A glutamate on one helix sits at the centre of this site on tRNA-specific adenosine deaminase, with a valine-rich strand and several loops around it. The binder is a nanobody of 113 residues. Numbering is sequential along each chain and follows no antibody scheme.

Target: MNNEKIKESGLKEIAKIGLENEKISRWRTRLLDYKFNDAYPDDKYVWLTNVLALKGVNSGNFGVGCILVDVYGNVVVQGHNEVFHPYFRSDRHAEMVVMDEFEDIQLDISKIQFTLYTSLESCPMCFVRLITSGVNKVLYASPDMTGGMVREKKNLPQFWLDLYEGKVFSQARCSQELINAANEIFHLNVDELIKKIKNIHAMKKRS

Starting nanobody: QVQLQESGGGLVQAGGSLRLSCAASGNIYSNRVRGWYRQAPGKEREFVAAINSNEYTKYADSVKGRFTISRDNAKNTVYLQMNSLKPEDTAVYYCASKSRRYWGQGTQVTVSS

A model of the two together, with the target as the first chain:
């Protein structure tokens, strides 16, 4: 239904990704050439989160992309991880970036149903943020076996499980190719960035 | 750190049009969400319109269908096209950035009957 609009948005973002880095350039080409599989209702949205994730990697941030979609299928907000650039913010995960911008523009408290798509399973911080925000549906592409909270939500205190009631946080219905792409894009630079975080923590341990 | 400058206000007869501009300078990361607010004499400042980085727009009910917010990212400028103006639209119009942390000095719009 909105395939042409989503494709146009993603091509605009792909155009902003440089060609200097071989690994990024290879993924840029694969995403550019990807053809939506309409057998999967979430395919085009996950594809767009993968484009944004690659843009995050290109900017020196974690490779996680996120969009918020309204009931008509329109992308209302899009973003990616910004923990390291333009400056360090430990809280600027992709979901936080998107929800901050959404909440900045949304003035009335009446509920409108939205779906958040993220390329990587939300961490504990983002999971709780999304519960408190009132977003009804959260769909991730790649599970995060080390830091993901969606599949581990039963381990949260009961208060949060009660607040979760009636929401749907689960894996998106998209091609396996897009799930694999989400995982691989995240891993392009994750080890380097974890080292940066550990260095920041070690420098703060002064006596 | 962010400076916002409004322009385009003035006196106009009811039914007329004006276009307000808001140029921003400084830290562009503070400019993801831009908005217009207005304050009539003796009243509180009220929301008029907002636009985000993806050009999603939100309008106050009182201006829907008459006002259009837009942005030109190359000029770092946000516009408010105001059509079918009414005396009730008379106010100082302020542009704002990032959760209303940064404000311009305002531009007067006066709509005569």
């Amino acid at each position: 239904m909105n395939n042409e609009k989503i494709k146009e948005s993603g091509l605009k973002e792909i155009a902003k990704i440089g060609l200097e880095n071989e690994k990024i350039s290879r993924w840029r080409t694969r995403l550019l050439d990807y053809k939506f599989n309409d057998a999967y209702p979430d395919d085009k949205y996950v594809w767009l989160t993968n484009v944004l994730a690659l843009k995050g990697v290109n900017s020196g941030n974690f490779g996680v992309g996120c969009i918020l979609v309204d009931v008509y299928g329109n992308v209302v907000v899009q973003g990616h991880n910004e923990v390291f650039h333009p400056y360090f913010r430990s809280d600027r995960h992709a979901e936080m970036v998107v929800m901050d911008e959404f909440e900045d523009i949304q003035l009335d408290i009446s509920k409108i149903q939205f779906t958040l798509y993220t390329s990587l399973e939300s961490c504990p911080m983002c999971f709780v943020r999304l519960i408190t925000s009132g977003v009804n549906k959260v769909l991730y592409a790649s599970p995060d076996m080390t830091g993901g909270m969606v599949r581990e939500k039963k381990n949260l205190p009961q208060f949060w499980l009660d607040l979760y009631e009636g929401k749907v946080f689960s894996q998106a219905r998209c091609s396996q190719e897009l799930i694999n792409a989400a995982n691989e894009i995240f891993h392009l630079n994750v080890d380097e960035l974890i080292k940066k975080i550990k260095n920041i923590h070690a420098m703060k341990k002064r006596s | 750190q962010v400076q916002l400058q409004e322009s385009g206000g003035g006196l106009v007869q009811a039914g007329g049009s004006l276009r307000l501009s808001c140029a921003a300078s400084g830290n562009i990361y503070s400019n993801r969400v831009r908005g217009w607010y207005r304050q009539a004499p003796g009243k509180e400042r009220e929301f008029v319109a907002a636009i985000n980085s993806n050009e999603y727009t939100k309008y106050a009910d009182s201006v829907k269908g008459r006002f259009t917010i837009s942005r030109d990212n190359a000029k770092n400028t946000v516009y408010l096209q105001m059509n079918s103006l009414k005396p009730e639209d008379t106010a100082v119009y302020y542009c704002a950035s990032k959760s209303r942390r940064y404000w311009g000095q305002g531009t007067q719009v006066t709509v005569s009957s």

That glutamate is the target's E101. At the start it forms a salt bridge with the binder's R32 in CDR1 and hydrogen bonds with N52 and S53 in CDR2. Nothing here is measured: the structures are predicted, and each mutant's effect is inferred from how a model rates its interface. Every mutant is made from, and compared with, the baseline, meaning the best design up to that point. Mutations always refer to the binder.

## Mutant 1

With A50V, I51F and K58V, all in CDR2, the nanobody is far less likely to bind, by the model. In the baseline all three residues graze the target's I105, and K58 also reaches toward Q106 and D108. The mutant has no reliable pose. Extra bulk at 50 and 51 may disturb the base of the loop, but such light contacts do not explain a loss this large.

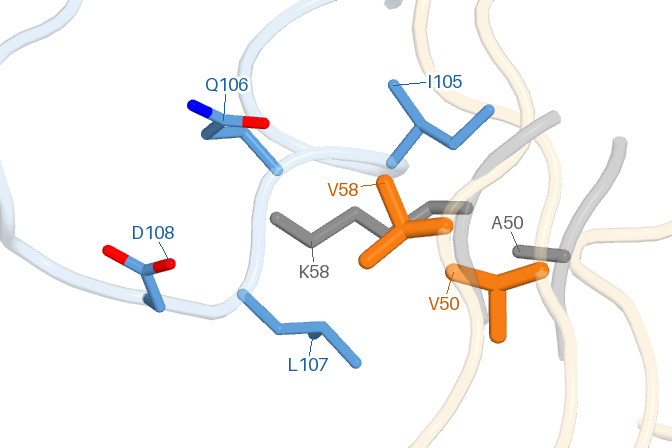
K58V and A50V near the target's I105, Q106 and D108, laid onto the baseline pose, with old side chains gray, new ones orange and target residues blue. The close-ups each come from a single predicted structure, whose polar contacts are dashed; the description keeps to bonds found in a majority of the models.

## Mutant 2

Y29R in CDR1, with N52F and Y56L in CDR2, weakens the modelled interaction. The binder's Y29 had rested on the target's P86, and Y56 on V76 and I105. The binder's N52 had hydrogen-bonded to the target's E101 and V76 backbone, which a phenylalanine side chain cannot do. The model cannot place the mutant with confidence, and any of the three mutations could be responsible.

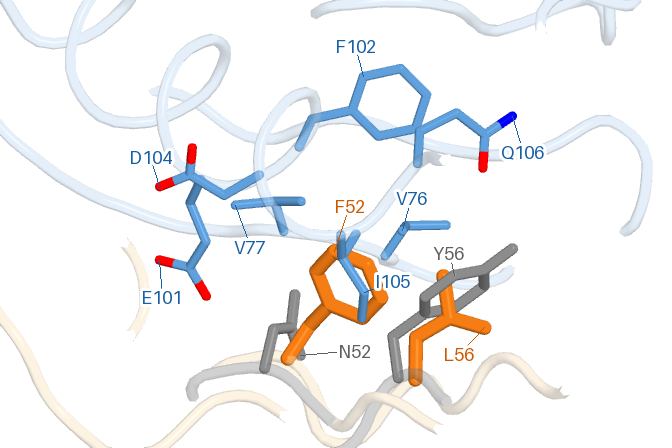
N52F and Y56L laid onto the baseline pose, near the target's V76, E101 and I105.

## Mutant 3

R32I in CDR1 and I51L in CDR2 make the modelled interaction much weaker, and leave the pose uncertain. The binder's R32 had formed salt bridges with the target's E82 and E101, despite the positive R92 nearby. Isoleucine offers those acids no partner. Since I51 only brushed the target's I105, the lost arginine is the likelier cause, though it is not tested alone.

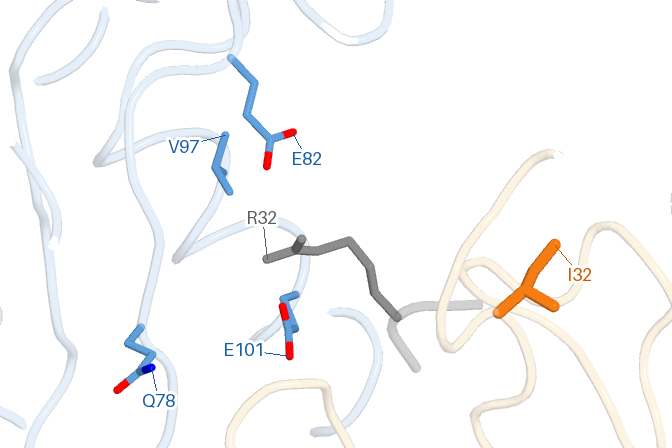
R32I laid onto the baseline pose, near the target's Q78, E82, V97 and E101.

## Mutant 4

Three CDR2 mutations, I51F, S53W and N54L, leave the binder far less likely to bind, by the model. Its small S53 had hydrogen-bonded to the target's E101 through both backbone and side chain, and N54 to the backbone of V75. Tryptophan removes the serine hydroxyl and may crowd the glutamate. No dependable pose emerges, so the separate effects of F51 and L54 are unknown.

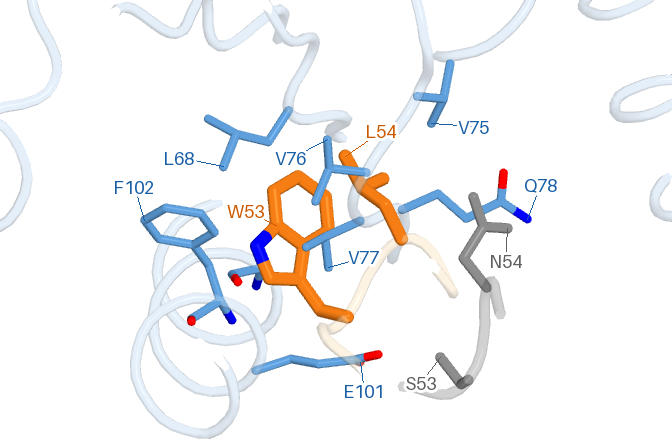
S53W and N54L laid onto the baseline pose, near the target's V75 to Q78 and E101.

## Mutant 5

The modelled interaction gets weaker with N54D and K58R in CDR2. The binder's N54 amide had hydrogen-bonded to the target's V75 backbone. Aspartate cannot donate such a bond, and its charge may sit poorly among valines and near the target's E101. K58R keeps the charge of a residue that had only slight contact. These are inferences, as the mutant's placement is uncertain.

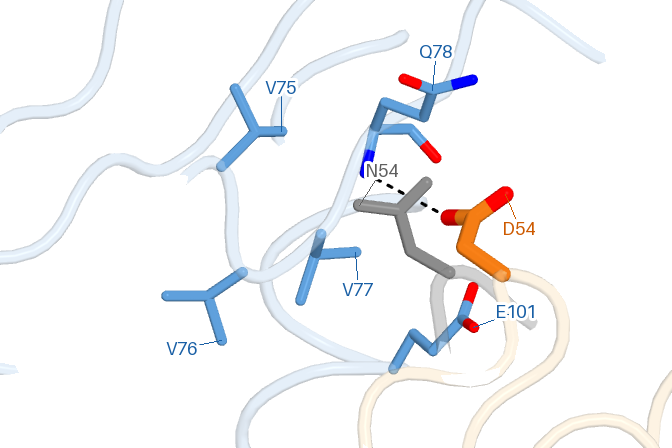
N54D beside the target's V75 to Q78 and E101.

## Mutant 6

N52K and K58I in CDR2, plus S99G in CDR3, sharply weaken the modelled interaction. The binder's N52 had linked the target's V76 backbone to E101, S99 had hydrogen-bonded to D104, and K58 had skimmed I105 and Q106. Lysine could complement the glutamate's charge, but may be too long to replace the asparagine. Without a settled pose, the loss cannot be assigned to one mutation.

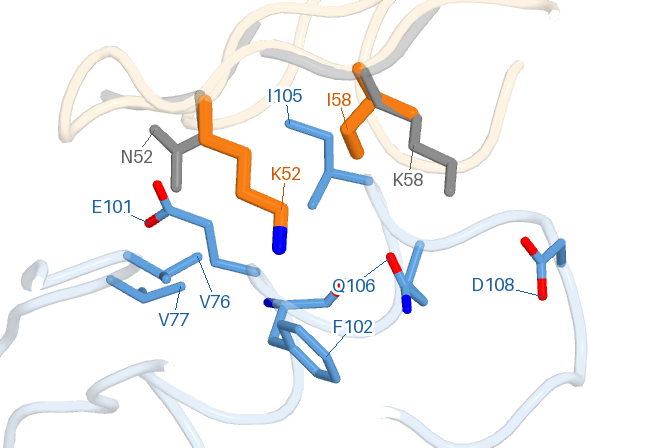
N52K and K58I laid onto the baseline pose, near the target's V76, E101, I105 and Q106.

## Mutant 7

With N54I in CDR2 and R100E in CDR3, the nanobody is more likely to bind, by the model. Position 54 gives up its hydrogen bond to the target's V75 backbone and instead lies along V75, V76, V77 and Q78. A branched hydrophobic side chain plausibly suits this valine-rich stretch. The binder's residue 100 has no steady contact before or after, though the charge reversal could still contribute. Both mutations enter the baseline.

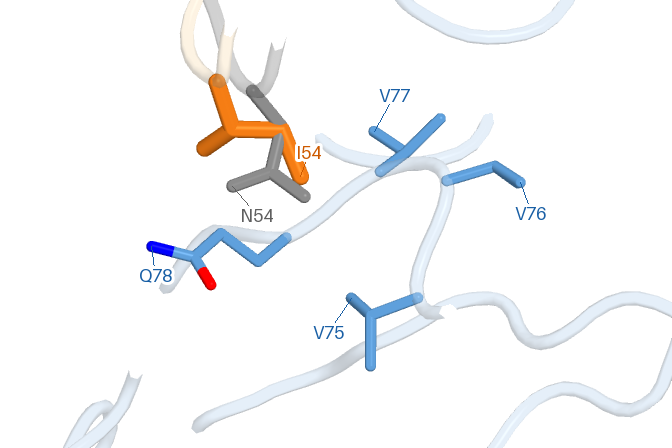
N54I beside the target's V75, V76, V77 and Q78.

## Mutant 8

Y29K and R32K in CDR1, together with N52S in CDR2, give a much weaker modelled interaction and no trustworthy pose. In this baseline the binder's R32 pairs with the target's E82 and E101 and hydrogen-bonds to the Q78 backbone. Lysine keeps the charge but lacks arginine's broad hydrogen-bonding head. The mutant also removes the ring that met the target's P86 and the amide that linked V76 to E101, so several losses may add up.

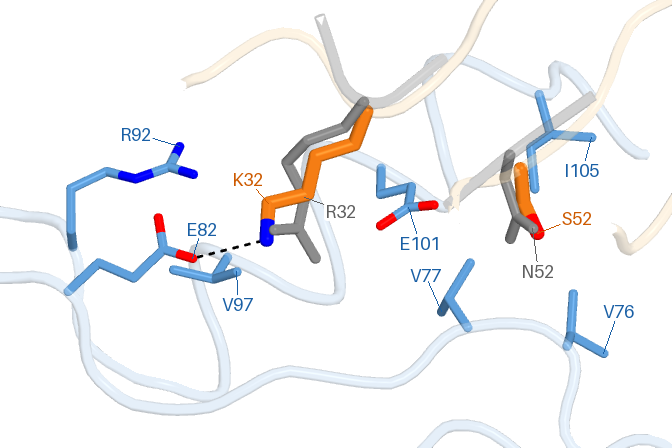
R32K and N52S near the target's V76, E82, R92 and E101.

## Mutant 9

K58R in CDR2 and K98G in CDR3 leave the modelled interaction about the same. The binder's K58 had hydrogen-bonded to the target's Q106 backbone, whereas R58 bonds to the I105 backbone and rests against I105 and L107. Glycine at 98 gives up most of the lysine's contact with the target's D104. The effects may cancel, or both may be small. The baseline stays.

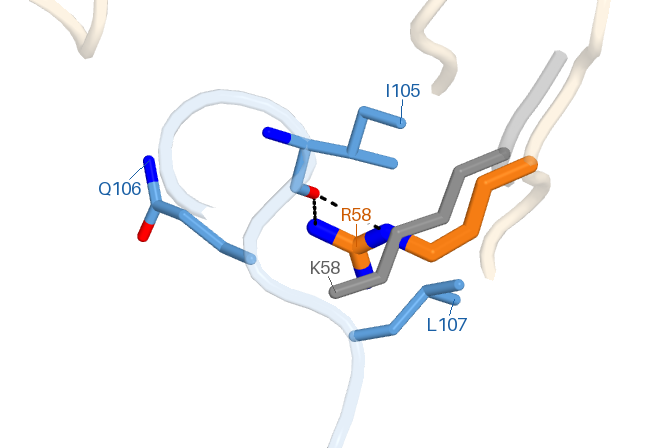
K58R beside the target's I105, Q106 and L107.

## Mutant 10

S30D in CDR1, K58R in CDR2 and S99G in CDR3 make the nanobody far more likely to bind, by the model. R58 again hydrogen-bonds to the target's I105 backbone and leans on L107. The binder's residue 30 makes no lasting contact in either form, and G99 only grazes the target's D104 and Q106.

Elsewhere, the binder's Y29 gains contact with the target's R92 and K98 forms a salt bridge with D104, while R32 loses its salt bridge to E101. This suggests that the loops settle differently. K58R brought no gain in mutants 5 and 9, so it cannot simply take the credit. All three mutations are carried forward.

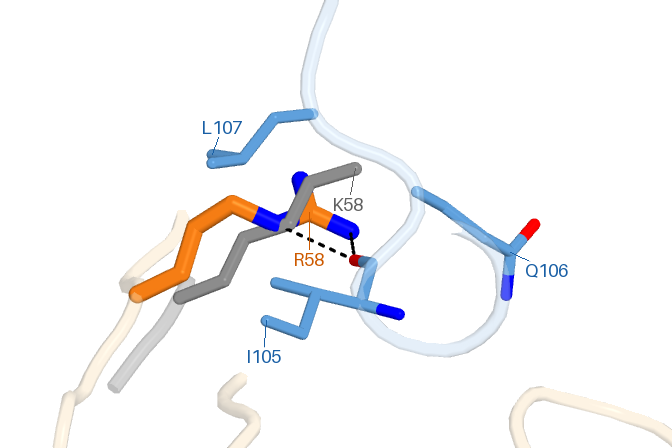
K58R with the target's I105, Q106 and L107.

## Mutant 11

The modelled interaction gets stronger with E55S in CDR2 and K98G in CDR3. The binder's residue 55 has no consistent contact either way, and G98 gives up the salt bridge to the target's D104, so the contacts do not explain the gain. Removing a negative charge near an acidic site might help, as might a more flexible CDR3. This mutant becomes the baseline.

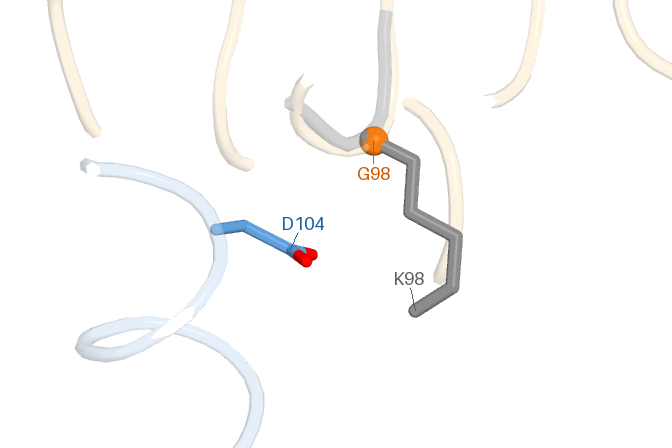
K98G beside the target's D104.

## Mutant 12

Y29F in CDR1, with N52S and S55V in CDR2, weakens the modelled interaction greatly. F29 keeps the tyrosine's contacts with the target's P86, Y87 and R92 and adds E82 and R89, while V55 makes no steady contact. S52 still touches the target's E101 and I105 but loses the hydrogen bonds to E101 and the V76 backbone, making it the leading suspect. The binder's Y37 and E100 also lose contacts with the target's Q106.

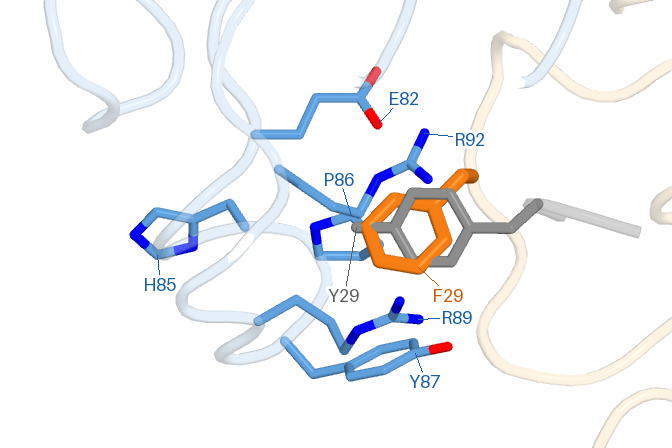
Y29F among the target's E82, P86, Y87, R89 and R92.

## Mutant 13

Y56N in CDR2 and E100G in CDR3 leave the nanobody much less likely to bind, by the model. The binder's Y56 had covered the target's V76, I105 and L107, and the smaller, polar asparagine reaches only V76. G100 loses the glutamate's hydrogen bond and packing with the target's Q106, although the G99 backbone picks up a bond there. CDR1 also loses contacts with the target's P86, Y87 and E101. Either mutation could drive the decline.

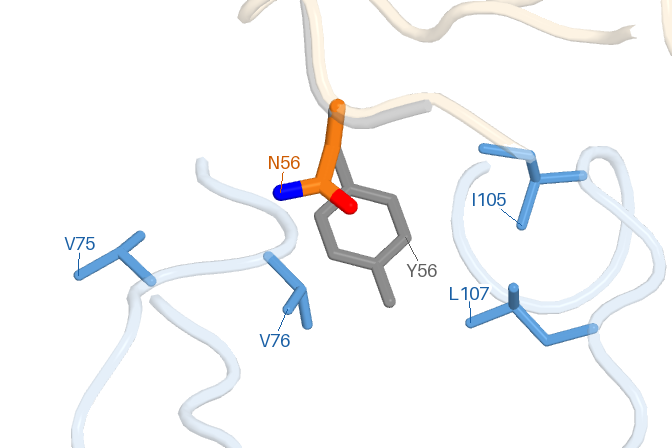
Y56N near the target's V76, I105 and L107.

## Mutant 14

With Y29G in CDR1, R58K in CDR2 and G99S in CDR3, the modelled interaction gets far weaker. G29 has no side chain to meet the target's P86, Y87 and R92. K58 loses the arginine's hydrogen bond to the target's I105 backbone and only skims that region. S99 gains a hydrogen bond to the target's D104, apparently too little to offset the rest. The binder's I28 and E100 also lose packing against the target's P86 and Q106, respectively.

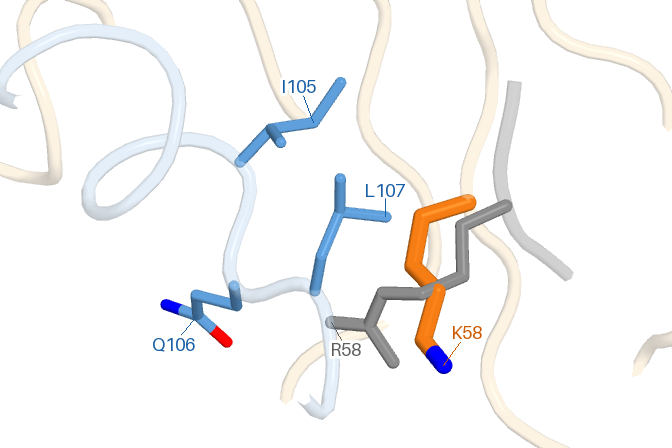
R58K beside the target's I105, Q106 and L107.

## Mutant 15

Y29E in CDR1 and N52L in CDR2 produce a large drop in the modelled interaction, and the pose becomes unreliable. Glutamate might pair with the target's R92, but cannot supply the flat ring that lay against P86 and Y87. Leucine is close to asparagine in size, yet its side chain cannot hydrogen-bond to the target's V76 or E101. Size alone may not be enough at 52.

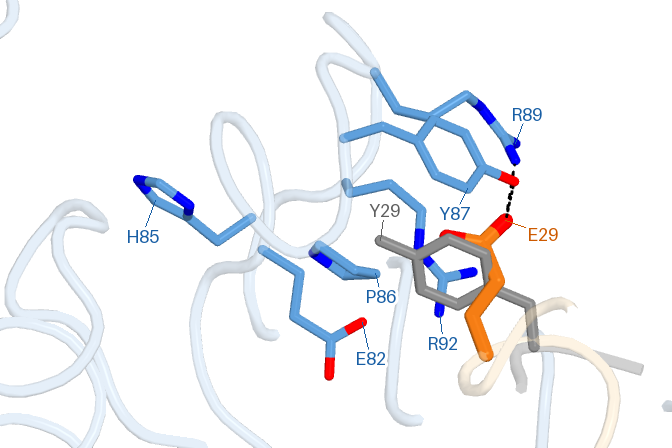
Y29E near the target's E82, P86, Y87 and R92.

## Mutant 16

Carrying Y29K in CDR1 and N52G in CDR2, the nanobody is less likely to bind, by the model. K29 merely brushes the target's Y87, and G52 loses the hydrogen bonds to V76 and E101. The binder's I28, Y37 and E100 also lose contacts. Its R32 regains the salt bridge to the target's E101 and the bond to the Q78 backbone, which may soften the loss.

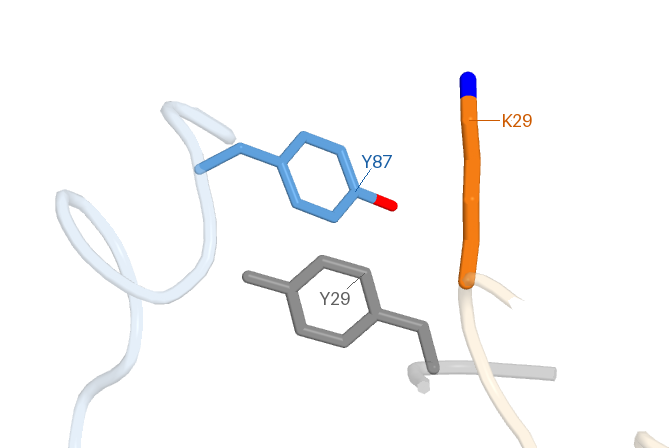
Y29K near the target's Y87, with the baseline laid onto the mutant's pose.

## Mutant 17

R32K in CDR1 and N52F in CDR2 make the modelled interaction much weaker. The binder's R32 had paired with the target's E82 and rested against E101, to which N52 had hydrogen-bonded. Lysine is shorter than arginine, and phenylalanine is bulky and nonpolar, so both partners of the central glutamate may be compromised. The model finds no convincing placement.

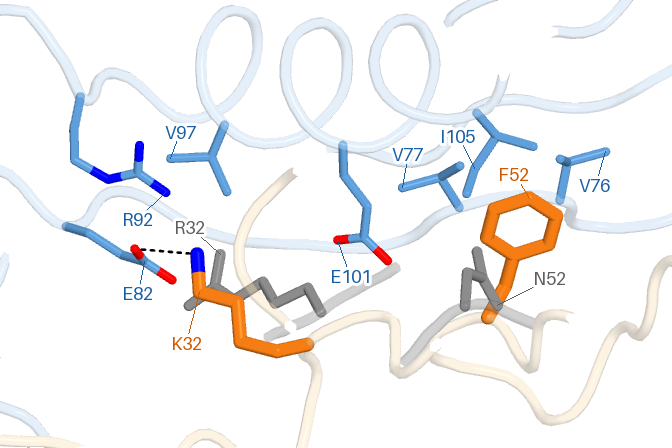
N52F and R32K near the target's V76, E82, R92 and E101.

## The best design and what the site favors

Mutant 11 is the best design overall. It carries S30D, N54I, E55S, K58R, K98G, S99G and R100E. By the model, it is far more likely to bind than the starting nanobody, and its interface is confidently predicted.

Final nanobody: QVQLQESGGGLVQAGGSLRLSCAASGNIYDNRVRGWYRQAPGKEREFVAAINSISYTRYADSVKGRFTISRDNAKNTVYLQMNSLKPEDTAVYYCASGGERYWGQGTQVTVSS

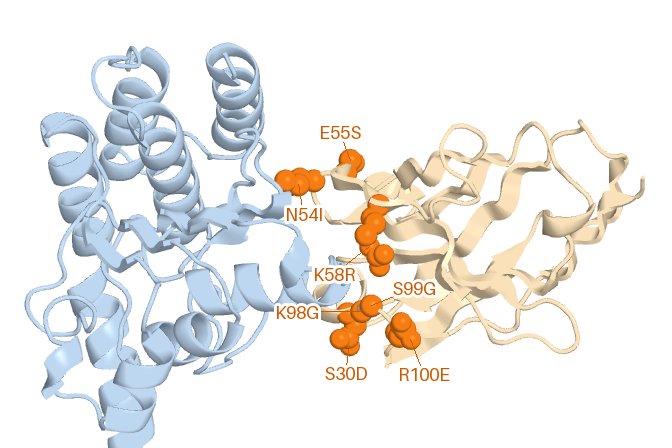
The final complex, with the target pale blue, the binder pale orange and side chains that differ from the start as orange spheres.

The predictions favor a polar centre. The binder's N52 and S53 hydrogen-bond to the target's E101, with N52 also holding the V76 backbone, and its R32 pairs with the target's E82. Every mutant that replaces one of these fares worse, even with lysine at 32 or serine at 52, although none of the replacements is tested alone.

Around that centre, the predictions favor hydrophobic and aromatic side chains. The binder's I54 lies along the target's V75 to Q78, Y56 covers V76, I105 and L107, V33 sits against the helix, and Y29 meets P86, Y87 and R92. At the edge, the binder's R58 bonds to the target's I105 backbone, Y37 and E100 to Q106, and R101 pairs with D104. Glycines at 98 and 99 are accommodated, while the contacts do not show why D30 or S55 might help.

The predictions argue against replacing the binder's R32, N52 or S53, shrinking or charging Y29, shrinking Y56, placing an acid at 54, and probably altering I51. An added contact is not enough by itself, since mutants that gain one while losing others often have a weaker modelled interaction.